Scientist: The target is a DUF429 domain-containing protein from Archaea, possibly just one domain of it: MMDHQESEEIVVGVDPGVCRFNTEIRARARDEKIIITIKSDCPAVEDLGKCIKEIDPVSALAMPYSRNPIYLKAGKVLKHSTCPVPMAILKCIEVAAGLALKRDVIVKFRM

The starting minibinder is: GKERLARKLRELIRLLKELYEEIASEEDPDEDALNALMMFIVAAEQALRAAKEGEDVEPVDRVMRRIIRVAARRLRDSAEWFHRGLRRLLQ

Computed backbone of the complex, before any changes:
């Protein structure tokens, strides 16, 4: 059975907690690249999205963590270190590329 | 089933790590290849964990095969023993 991975659109919604600026990330594989669309209430995240429209998934997911290109781009435009959007972009990319299973990342304060 | 898939994923991880060490030992290592290999190793380790934690075989197998195909293409100039190992896993 042949596996065609370039048509499914992956959609990630990000609830930022106290920040309240919601973000939606869409990613689709095309011709060995990932096409990314970011829609956000946060102006800084909107600016980040303009820098990340088409990317090679191997490069986008590259180690080391401290030199990952998505985190580096985010560091130039985002205003606080606790913004979850850069990680969510990477999760969306890795799933769209077929390199990871789709499973939510959850951070919850315990009762 | 799941045991066979886990065995294949362990072998994939071993092949990736072995190539990593071979390249890392070179006098002027290809940093782009090392960075890509680390990403593939992490992806394969996460797939193995998913298999062991009860994910269905088919989705995990699909991820494994995708890792293999992407790695073969990105590292196409690497050692032939590596490509033979990858091809064996697709059987």
């Amino acid at each position: 059975m042949m596996d065609h991975q370039e048509s499914e659109e992956i959609v990630v919604g990000v609830d930022p907690g106290v920040c309240r600026f919601n973000t939606e990330i869409r990613a689709r594989a095309r011709d060995e690249k990932i096409i990314i669309t970011i829609k956000s209430d946060c102006p800084a995240v909107e600016d980040l999205g303009k820098c990340i429209k088409e990317i090679d998934p191997v490069s986008a997911l590259a180690m080391p963590y401290s030199r990952n290109p998505i985190y580096l781009k985010a560091g130039k435009v985002l205003k606080h270190s606790t913004c979850p959007v850069p990680m969510a972009i990477l999760k969306c990319i890795e799933v769209a590329a077929g390199l990871a299973l789709k499973r939510d990342v959850i951070v919850k304060f315990r009762m | 089933g799941k045991e066979r898939l886990a065995r294949k994923l362990r072998e994939l991880i071993r092949l990736l790590k072995e190539l990593y060490e071979e390249i890392a030992s070179e006098e002027d290592p290809d940093e782009d290849a090392l960075n890509a290999l680390m990403m593939f190793i992490v992806a394969a380790e996460q797939a193995l964990r998913a298999a062991k934690e009860g994910e269905d075989v088919e989705p995990v197998d699909r991820v494994m095969r995708r890792i293999i195909r992407v790695a073969a293409r990105r590292l196409r100039d690497s050692a032939e023993w590596f490509h033979r190992g990858l091809r064996r896993l697709l059987q």

Colleague: All the structures and outcomes here are computed, not measured, so real binding may differ.

Scientist: How does Phe40→Leu/Val63→Ser/Arg66→Met fare? The binder's Phe40 touches target Val58, its Val63 rests against target Leu99, Ala100 and Leu101, and its Arg66 lies on target Gly98 while hydrogen-bonding to the Ala97 backbone.

Colleague: It ranks far below the starting design. The binder shifts: Leu40 loses hold, Ser63 only grazes target Ala97 and Gly98, and Met66 meets target Ala29, Ile34 and Ala97 without the hydrogen bond. Losing both nonpolar and polar contacts probably hurts, but the changes can't be separated.

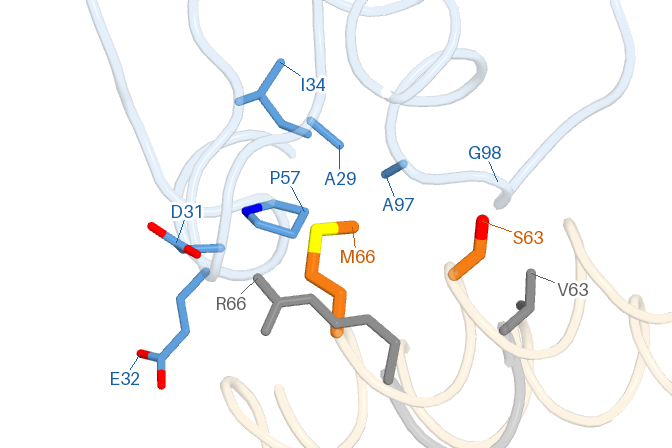
Arg66→Met and Val63→Ser near target Ala29, Ile34, Ala97 and Gly98, with the old binder laid onto the new pose, old side chains gray, new ones orange and target residues blue. Throughout, dashed lines are the polar contacts of just the one model drawn; a bond that most other predictions lack is treated as absent in the text.

Scientist: What about Met38→Pro/Phe40→Ser/Arg62→Gln? These binder residues touch target Met63, Val58 and Asp3, respectively.

Colleague: That candidate ranks much lower. Pro38 still meets target Met63, but Ser40 and Gln62 have no lasting partners. Proline may distort helix 2, and serine offers little nonpolar surface.

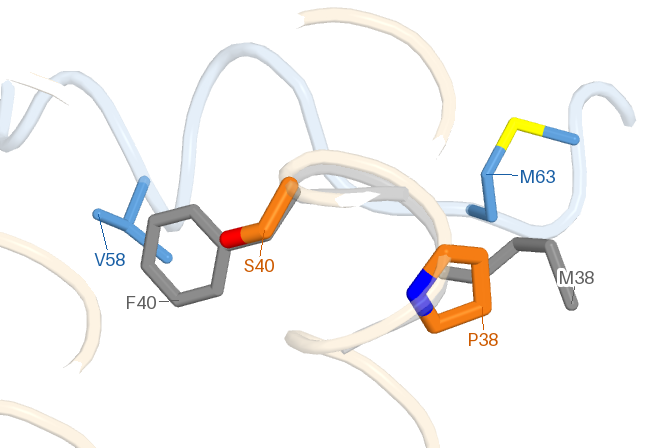
Met38→Pro and Phe40→Ser beside target Val58 and Met63.

Scientist: And Met38→Lys/Met39→Val/Pro59→Glu? Binder Met38 leans on target Met63, Met39 covers target Val58, Leu61 and Leu99, and Pro59 just brushes target Leu101.

Colleague: The ranking is about even, so the starting design stays the current lead. Lys38 hardly reaches target Met63, and Val39 keeps Val58 and Leu61 but not Leu99. The binder's Glu59 and Val60 now meet target Leu101, perhaps offsetting those losses.

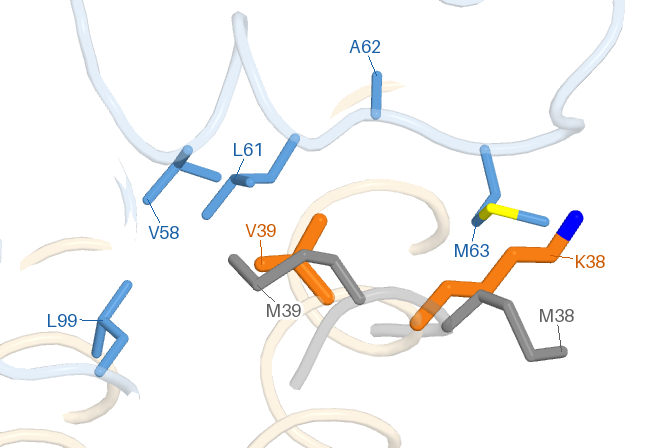
Met39→Val and Met38→Lys among target Val58, Leu61, Met63 and Leu99.

Scientist: Take Arg74→Lys alone. This helix 3 arginine forms a salt bridge with target Asp56 and touches Val58.

Colleague: It ranks about the same. Lys74 keeps the Val58 contact without the salt bridge, which suggests that the charge pair matters little.

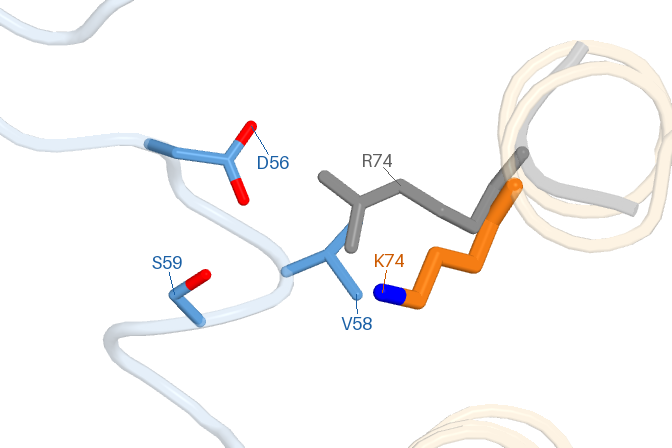
Arg74→Lys near target Asp56, Val58 and Ser59.

Scientist: What does Ala36→His do? The alanine, on helix 2, scarcely reaches target Val58.

Colleague: The candidate ranks level with the current lead. His36 does settle against Val58, so there seems to be room for a ring, though filling it brings no clear benefit.

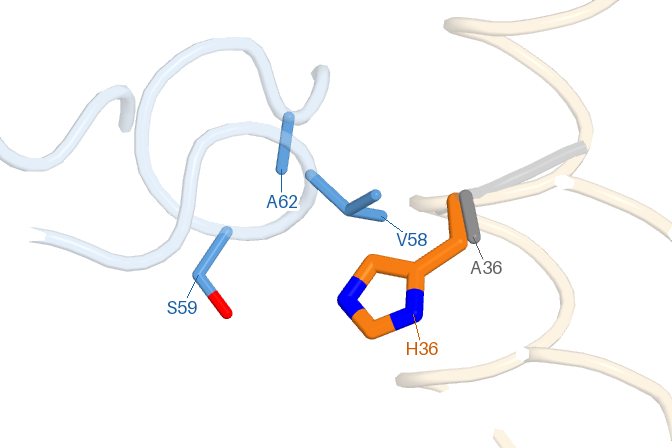
Ala36→His beside target Val58, Ser59 and Ala62.

Scientist: Consider Arg62→Trp/Arg69→Glu/Arg73→Lys on helix 3. Arg62 touches target Asp3, Arg69 has no regular partner, and Arg73 makes a salt bridge with target Glu32.

Colleague: This ranks far lower, and the binder has no reliable placement from which to read contacts. Removing positive charge near acidic target residues could contribute, as could tryptophan's bulk.

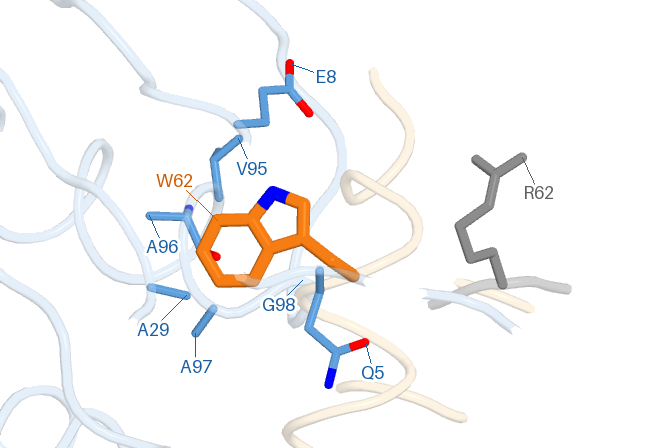
Arg62→Trp laid onto the earlier design's pose, near target Gln5, Glu8, Ala97 and Gly98.

Scientist: How about Arg66→Asn/Arg69→His/Val70→Ile? Arg66 bonds to the target's Ala97 backbone, Arg69 is free, and Val70 skims target Val58 and Leu99.

Colleague: Its ranking is essentially unchanged. Asn66 touches target Met1 and Gly98 and hydrogen-bonds to the Gly98 backbone instead. His69 and Ile70 reach target Met2, and Ile70 also meets Leu99. An amide apparently can stand in for arginine at 66, at least in this company.

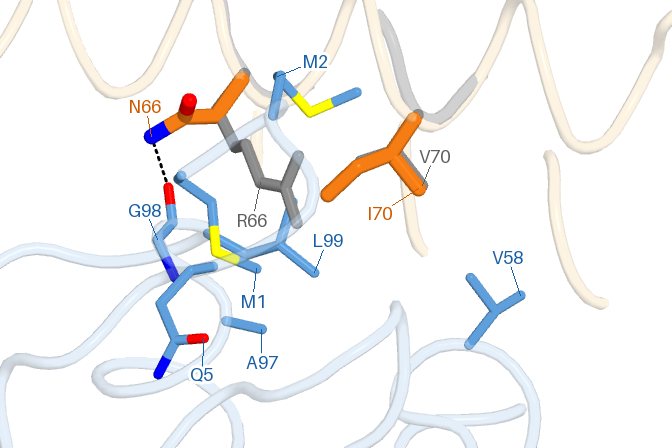
Arg66→Asn and Val70→Ile near target Met1, Met2, Gly98 and Leu99.

Scientist: What happens with Ala36→Val/Met39→Gln/Ala50→Leu? Ala36 and Ala50 graze target Val58 and Leu101, respectively, while Met39 spans target Val58, Leu61 and Leu99.

Colleague: The candidate drops far down the ranking. Val36 still only grazes Val58, and Leu50 gains contact with Leu101. Gln39 retains just Leu61, and binder Met38 leaves target Met63. A polar amide on this hydrophobic patch is a plausible cause, though it isn't tested alone.

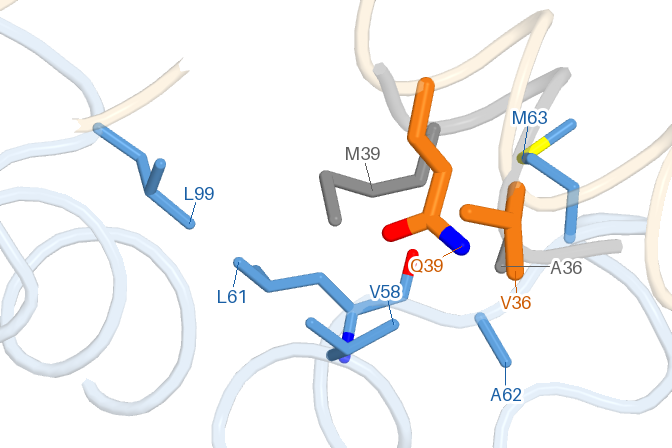
Met39→Gln and Ala36→Val near target Val58, Leu61, Met63 and Leu99.

Scientist: Now Arg66→Gln by itself, where the arginine lies on target Gly98 and bonds to the Ala97 backbone?

Colleague: It ranks higher and becomes the current lead. Gln66 keeps both interactions, although binder Arg74 loses its salt bridge to target Asp56. The contacts alone don't explain the gain. Perhaps glutamine supplies the same hydrogen bond with less flexibility and no charge to shield from water.

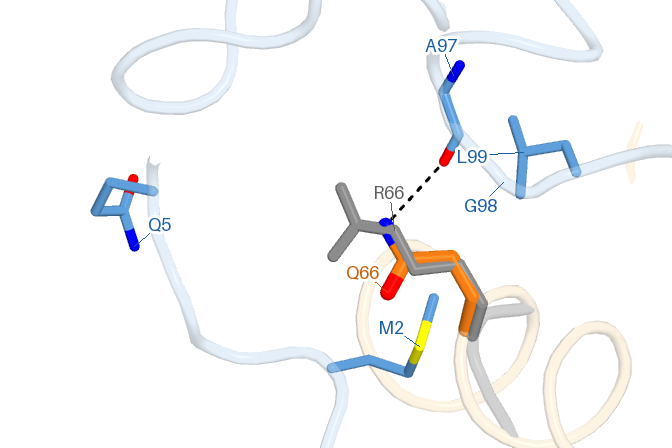
Arg66→Gln beside target Ala97, Gly98 and Leu99.

Scientist: From there, what about Gln66→Gly, at that same contact with target Ala97 and Gly98?

Colleague: Glycine ranks lower. The hydrogen bond disappears, leaving faint contact with target Gly98 and Leu99. Binder Ile67 gains Leu99, but binder Asn35 and Met38 both let go of target Met63. The missing side chain probably matters, and glycine may also loosen helix 3.

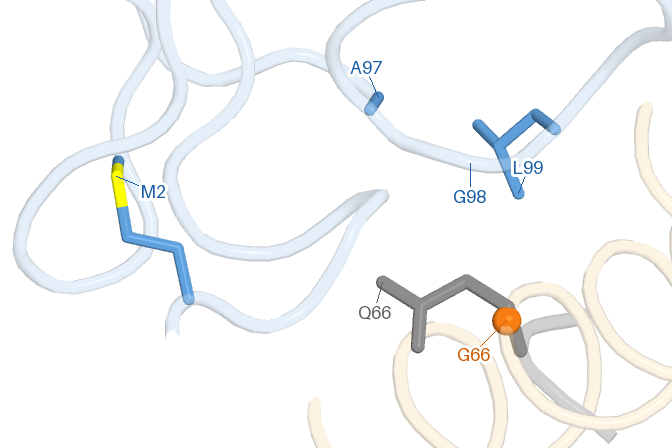
Gln66→Gly near target Ala97, Gly98 and Leu99.

Scientist: And Phe82→Tyr, on helix 4, where the phenylalanine makes no lasting target contact?

Colleague: The ranking holds steady. Tyr82 stays clear of the target too. Binder Arg74 regains its salt bridge with target Asp56, again suggesting that this pair has little influence.

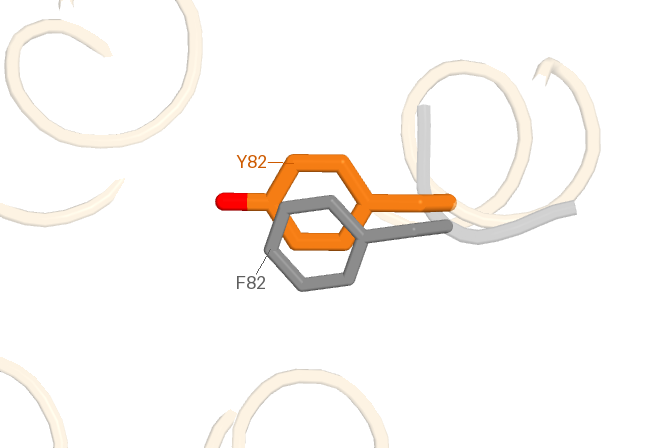
Phe82→Tyr, with no target residue close enough to draw.

Scientist: Where does Ala43→Asp/Val63→Ser/Ile67→Trp land? Ala43 and Ile67 lightly touch target Leu99, and Val63 sits against target Leu99, Ala100 and Leu101.

Colleague: It ranks far below the current lead, with no trustworthy binding arrangement predicted. A charge, a small polar group and a bulky ring all arrive around the same hydrophobic loop, and any could be disruptive.

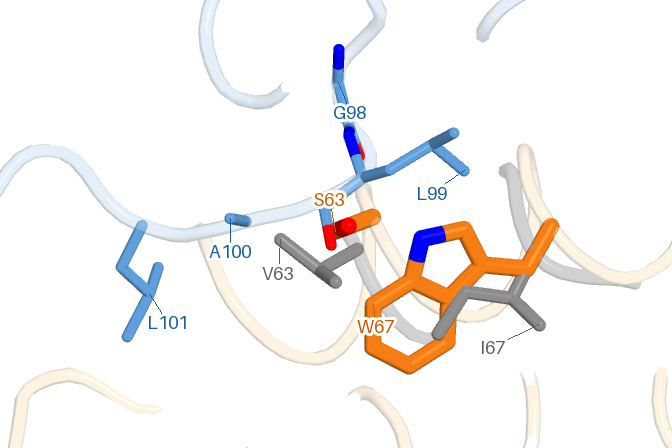
Val63→Ser and Ile67→Trp laid onto the earlier design's pose, beside target Gly98, Leu99, Ala100 and Leu101.

Scientist: What of Met39→Val/Ala43→Leu/Arg74→Lys? Met39 covers target Val58, Leu61 and Leu99, Ala43 only brushes Leu99, and Arg74 touches Val58.

Colleague: This one ranks higher and takes over as the current lead, keeping Gln66. Val39 contacts target Val58, Leu61 and Ala62, while Leu43 fits against Leu61 and Leu99. Lys74 touches Val58 and pairs with target Asp56. Binder Asn35 loses target Met63.

Leucine, one helical turn along, seems to cover the Leu99 surface that the shorter valine gives up. Val39 and Lys74 each appear earlier in candidates showing no gain, which points toward Leu43, but the combination may be what counts.

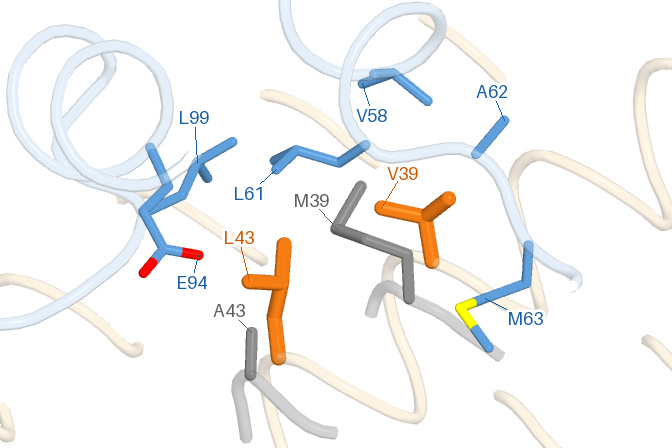
Met39→Val and Ala43→Leu among target Val58, Leu61, Ala62 and Leu99.

Scientist: How does Asp32→Ala/Asp56→Ser/Met64→Phe compare? None of these binder residues holds a contact with the target.

Colleague: It ranks much the same. The replacements don't engage the target either, which probably explains it, although binder Val70 now rests on target Leu99.

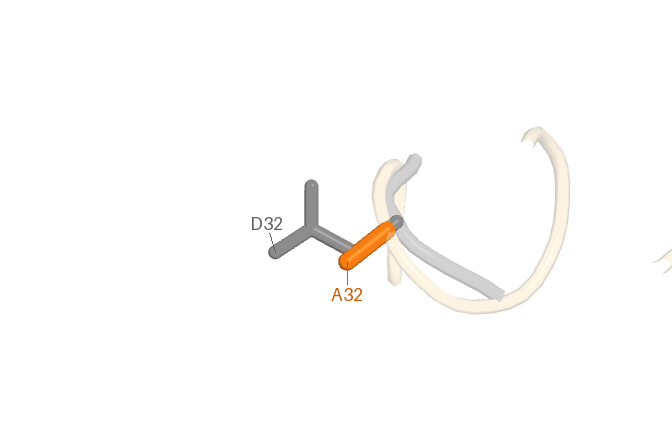
Asp32→Ala, with no target residue within drawing range.

Scientist: And Asp77→Arg, at a binder loop position with no regular target partner?

Colleague: There is no real movement in the ranking. Arg77 finds no partner either, so the charge reversal is probably too far from the interface to matter.

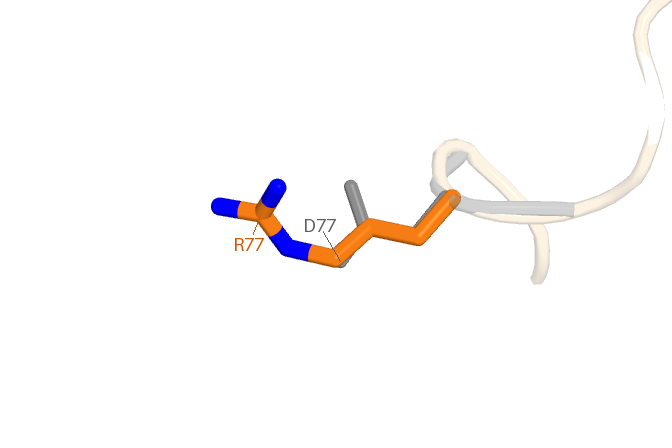
Asp77→Arg, with no target residue near enough to show.

Scientist: What about Met38→Arg? The methionine lies against target Met63.

Colleague: The two rank about equally. Arg38 keeps that contact, presumably through the nonpolar stem of its side chain, while its charged tip can stay in water.

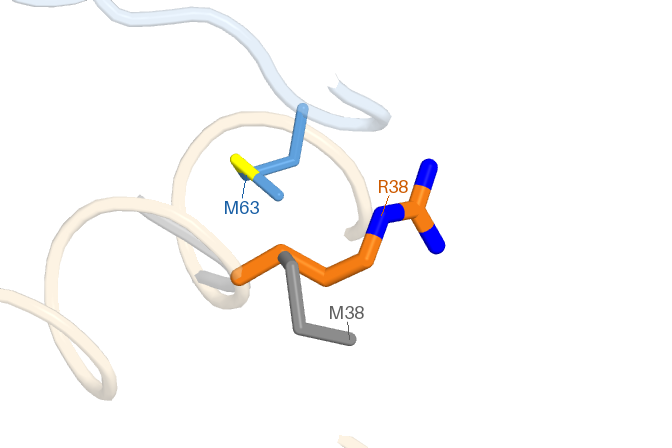
Met38→Arg beside target Met63.

Scientist: How does Gln66→Asp turn out? The glutamine touches target Gly98 and hydrogen-bonds to the Ala97 backbone.

Colleague: Aspartate ranks far lower. It still touches Gly98 but loses the hydrogen bond, and binder Val70 picks up target Met1. Arginine, asparagine and glutamine can all donate a hydrogen bond to a backbone carbonyl. Aspartate normally can't, and its negative charge may be repelled there, which could explain a steeper fall than glycine's.

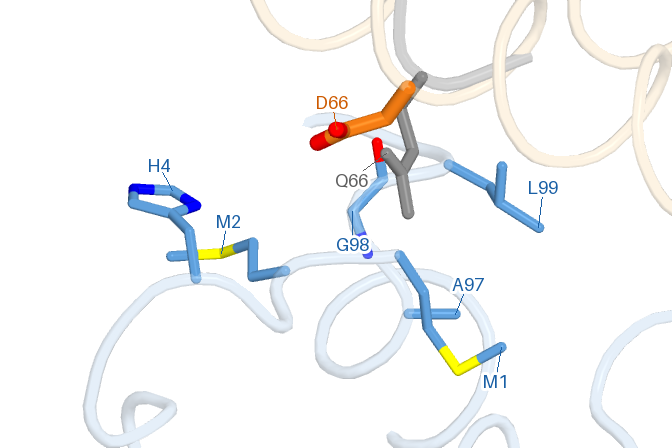
Gln66→Asp near target Met1, Ala97, Gly98 and Leu99.

Scientist: Consider Phe40→Val/Val70→Met/Arg73→Asn. Phe40 leans on target Val58, Val70 skims Val58 and Leu99, and Arg73 pairs with target Glu32.

Colleague: That candidate ranks lower. Met70 makes fuller contact with Val58 and Leu99, but Val40 loses the target, and Asn73 replaces the salt bridge with a hydrogen bond to Glu32. Either loss might outweigh the added packing.

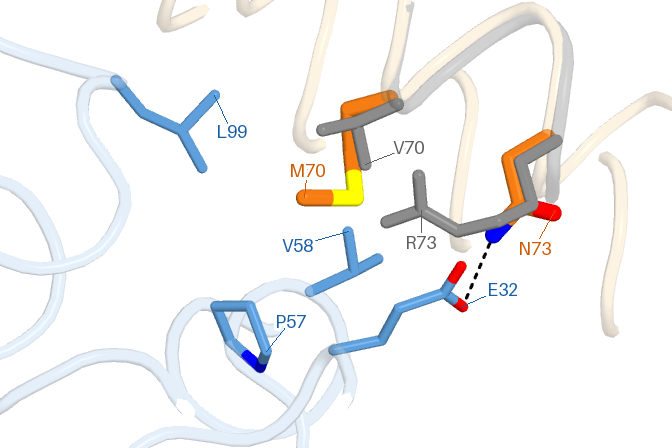
Val70→Met and Arg73→Asn near target Glu32, Val58 and Leu99.

Scientist: And Glu55→Lys? This binder loop residue touches target Leu101 and forms a salt bridge with Arg103.

Colleague: It ranks on a par with the current lead. Lys55 gives up both contacts, while binder Val60 meets target Leu101. The salt bridge appears dispensable, perhaps because a loop side chain can turn toward water.

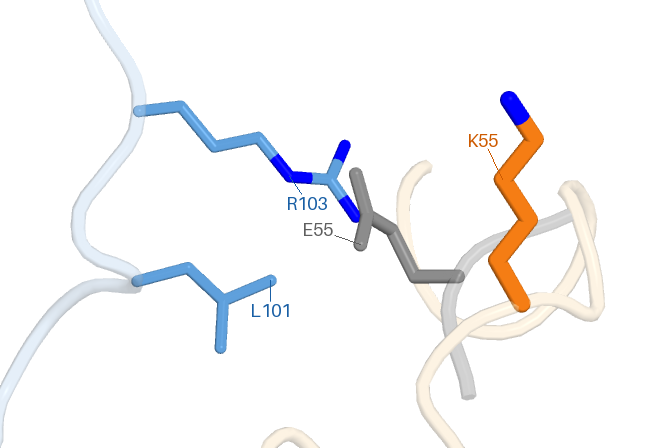
Glu55→Lys beside target Leu101 and Arg103.

Scientist: Which design comes out best overall?

Colleague: The one carrying Met39→Val/Ala43→Leu/Arg66→Gln/Arg74→Lys. It ranks higher than the start, and its interface is predicted with confidence. Its sequence is: GKERLARKLRELIRLLKELYEEIASEEDPDEDALNALMVFIVLAEQALRAAKEGEDVEPVDRVMRQIIRVAARKLRDSAEWFHRGLRRLLQ

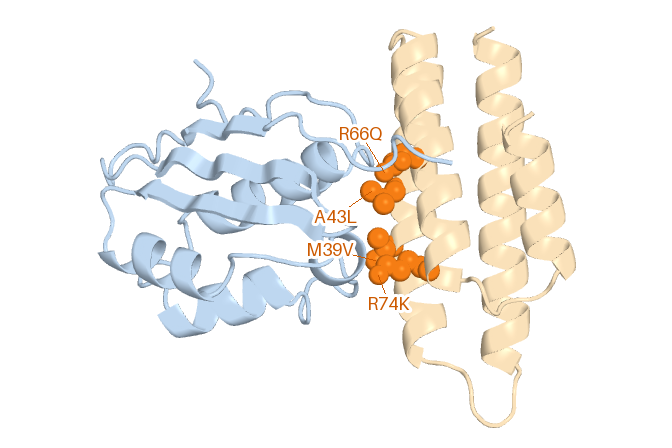
The final complex, with the target pale blue, the binder pale orange and side chains that differ from the start shown as orange spheres.

Scientist: So what does this target want from a binder?

Colleague: The predictions favor nonpolar coverage of target Val58, Leu61 and the Leu99 to Leu101 loop, supplied by binder Val39, Phe40, Leu43 and Val63. Every candidate replacing Phe40 or Val63, or putting a polar residue at 39 or 43, ranks lower, though always with other changes present.

The clearest preference is at binder position 66, for a hydrogen-bond donor facing the target backbone at Ala97 and Gly98. Glutamine does best, while glycine and especially aspartate are ones to avoid.

Binder Arg73, opposite target Glu32, seems worth keeping, although its role is never isolated. The salt bridges from binder positions 55 and 74 look optional. Position 38 accepts methionine or arginine against target Met63, but proline in that helix is probably best avoided.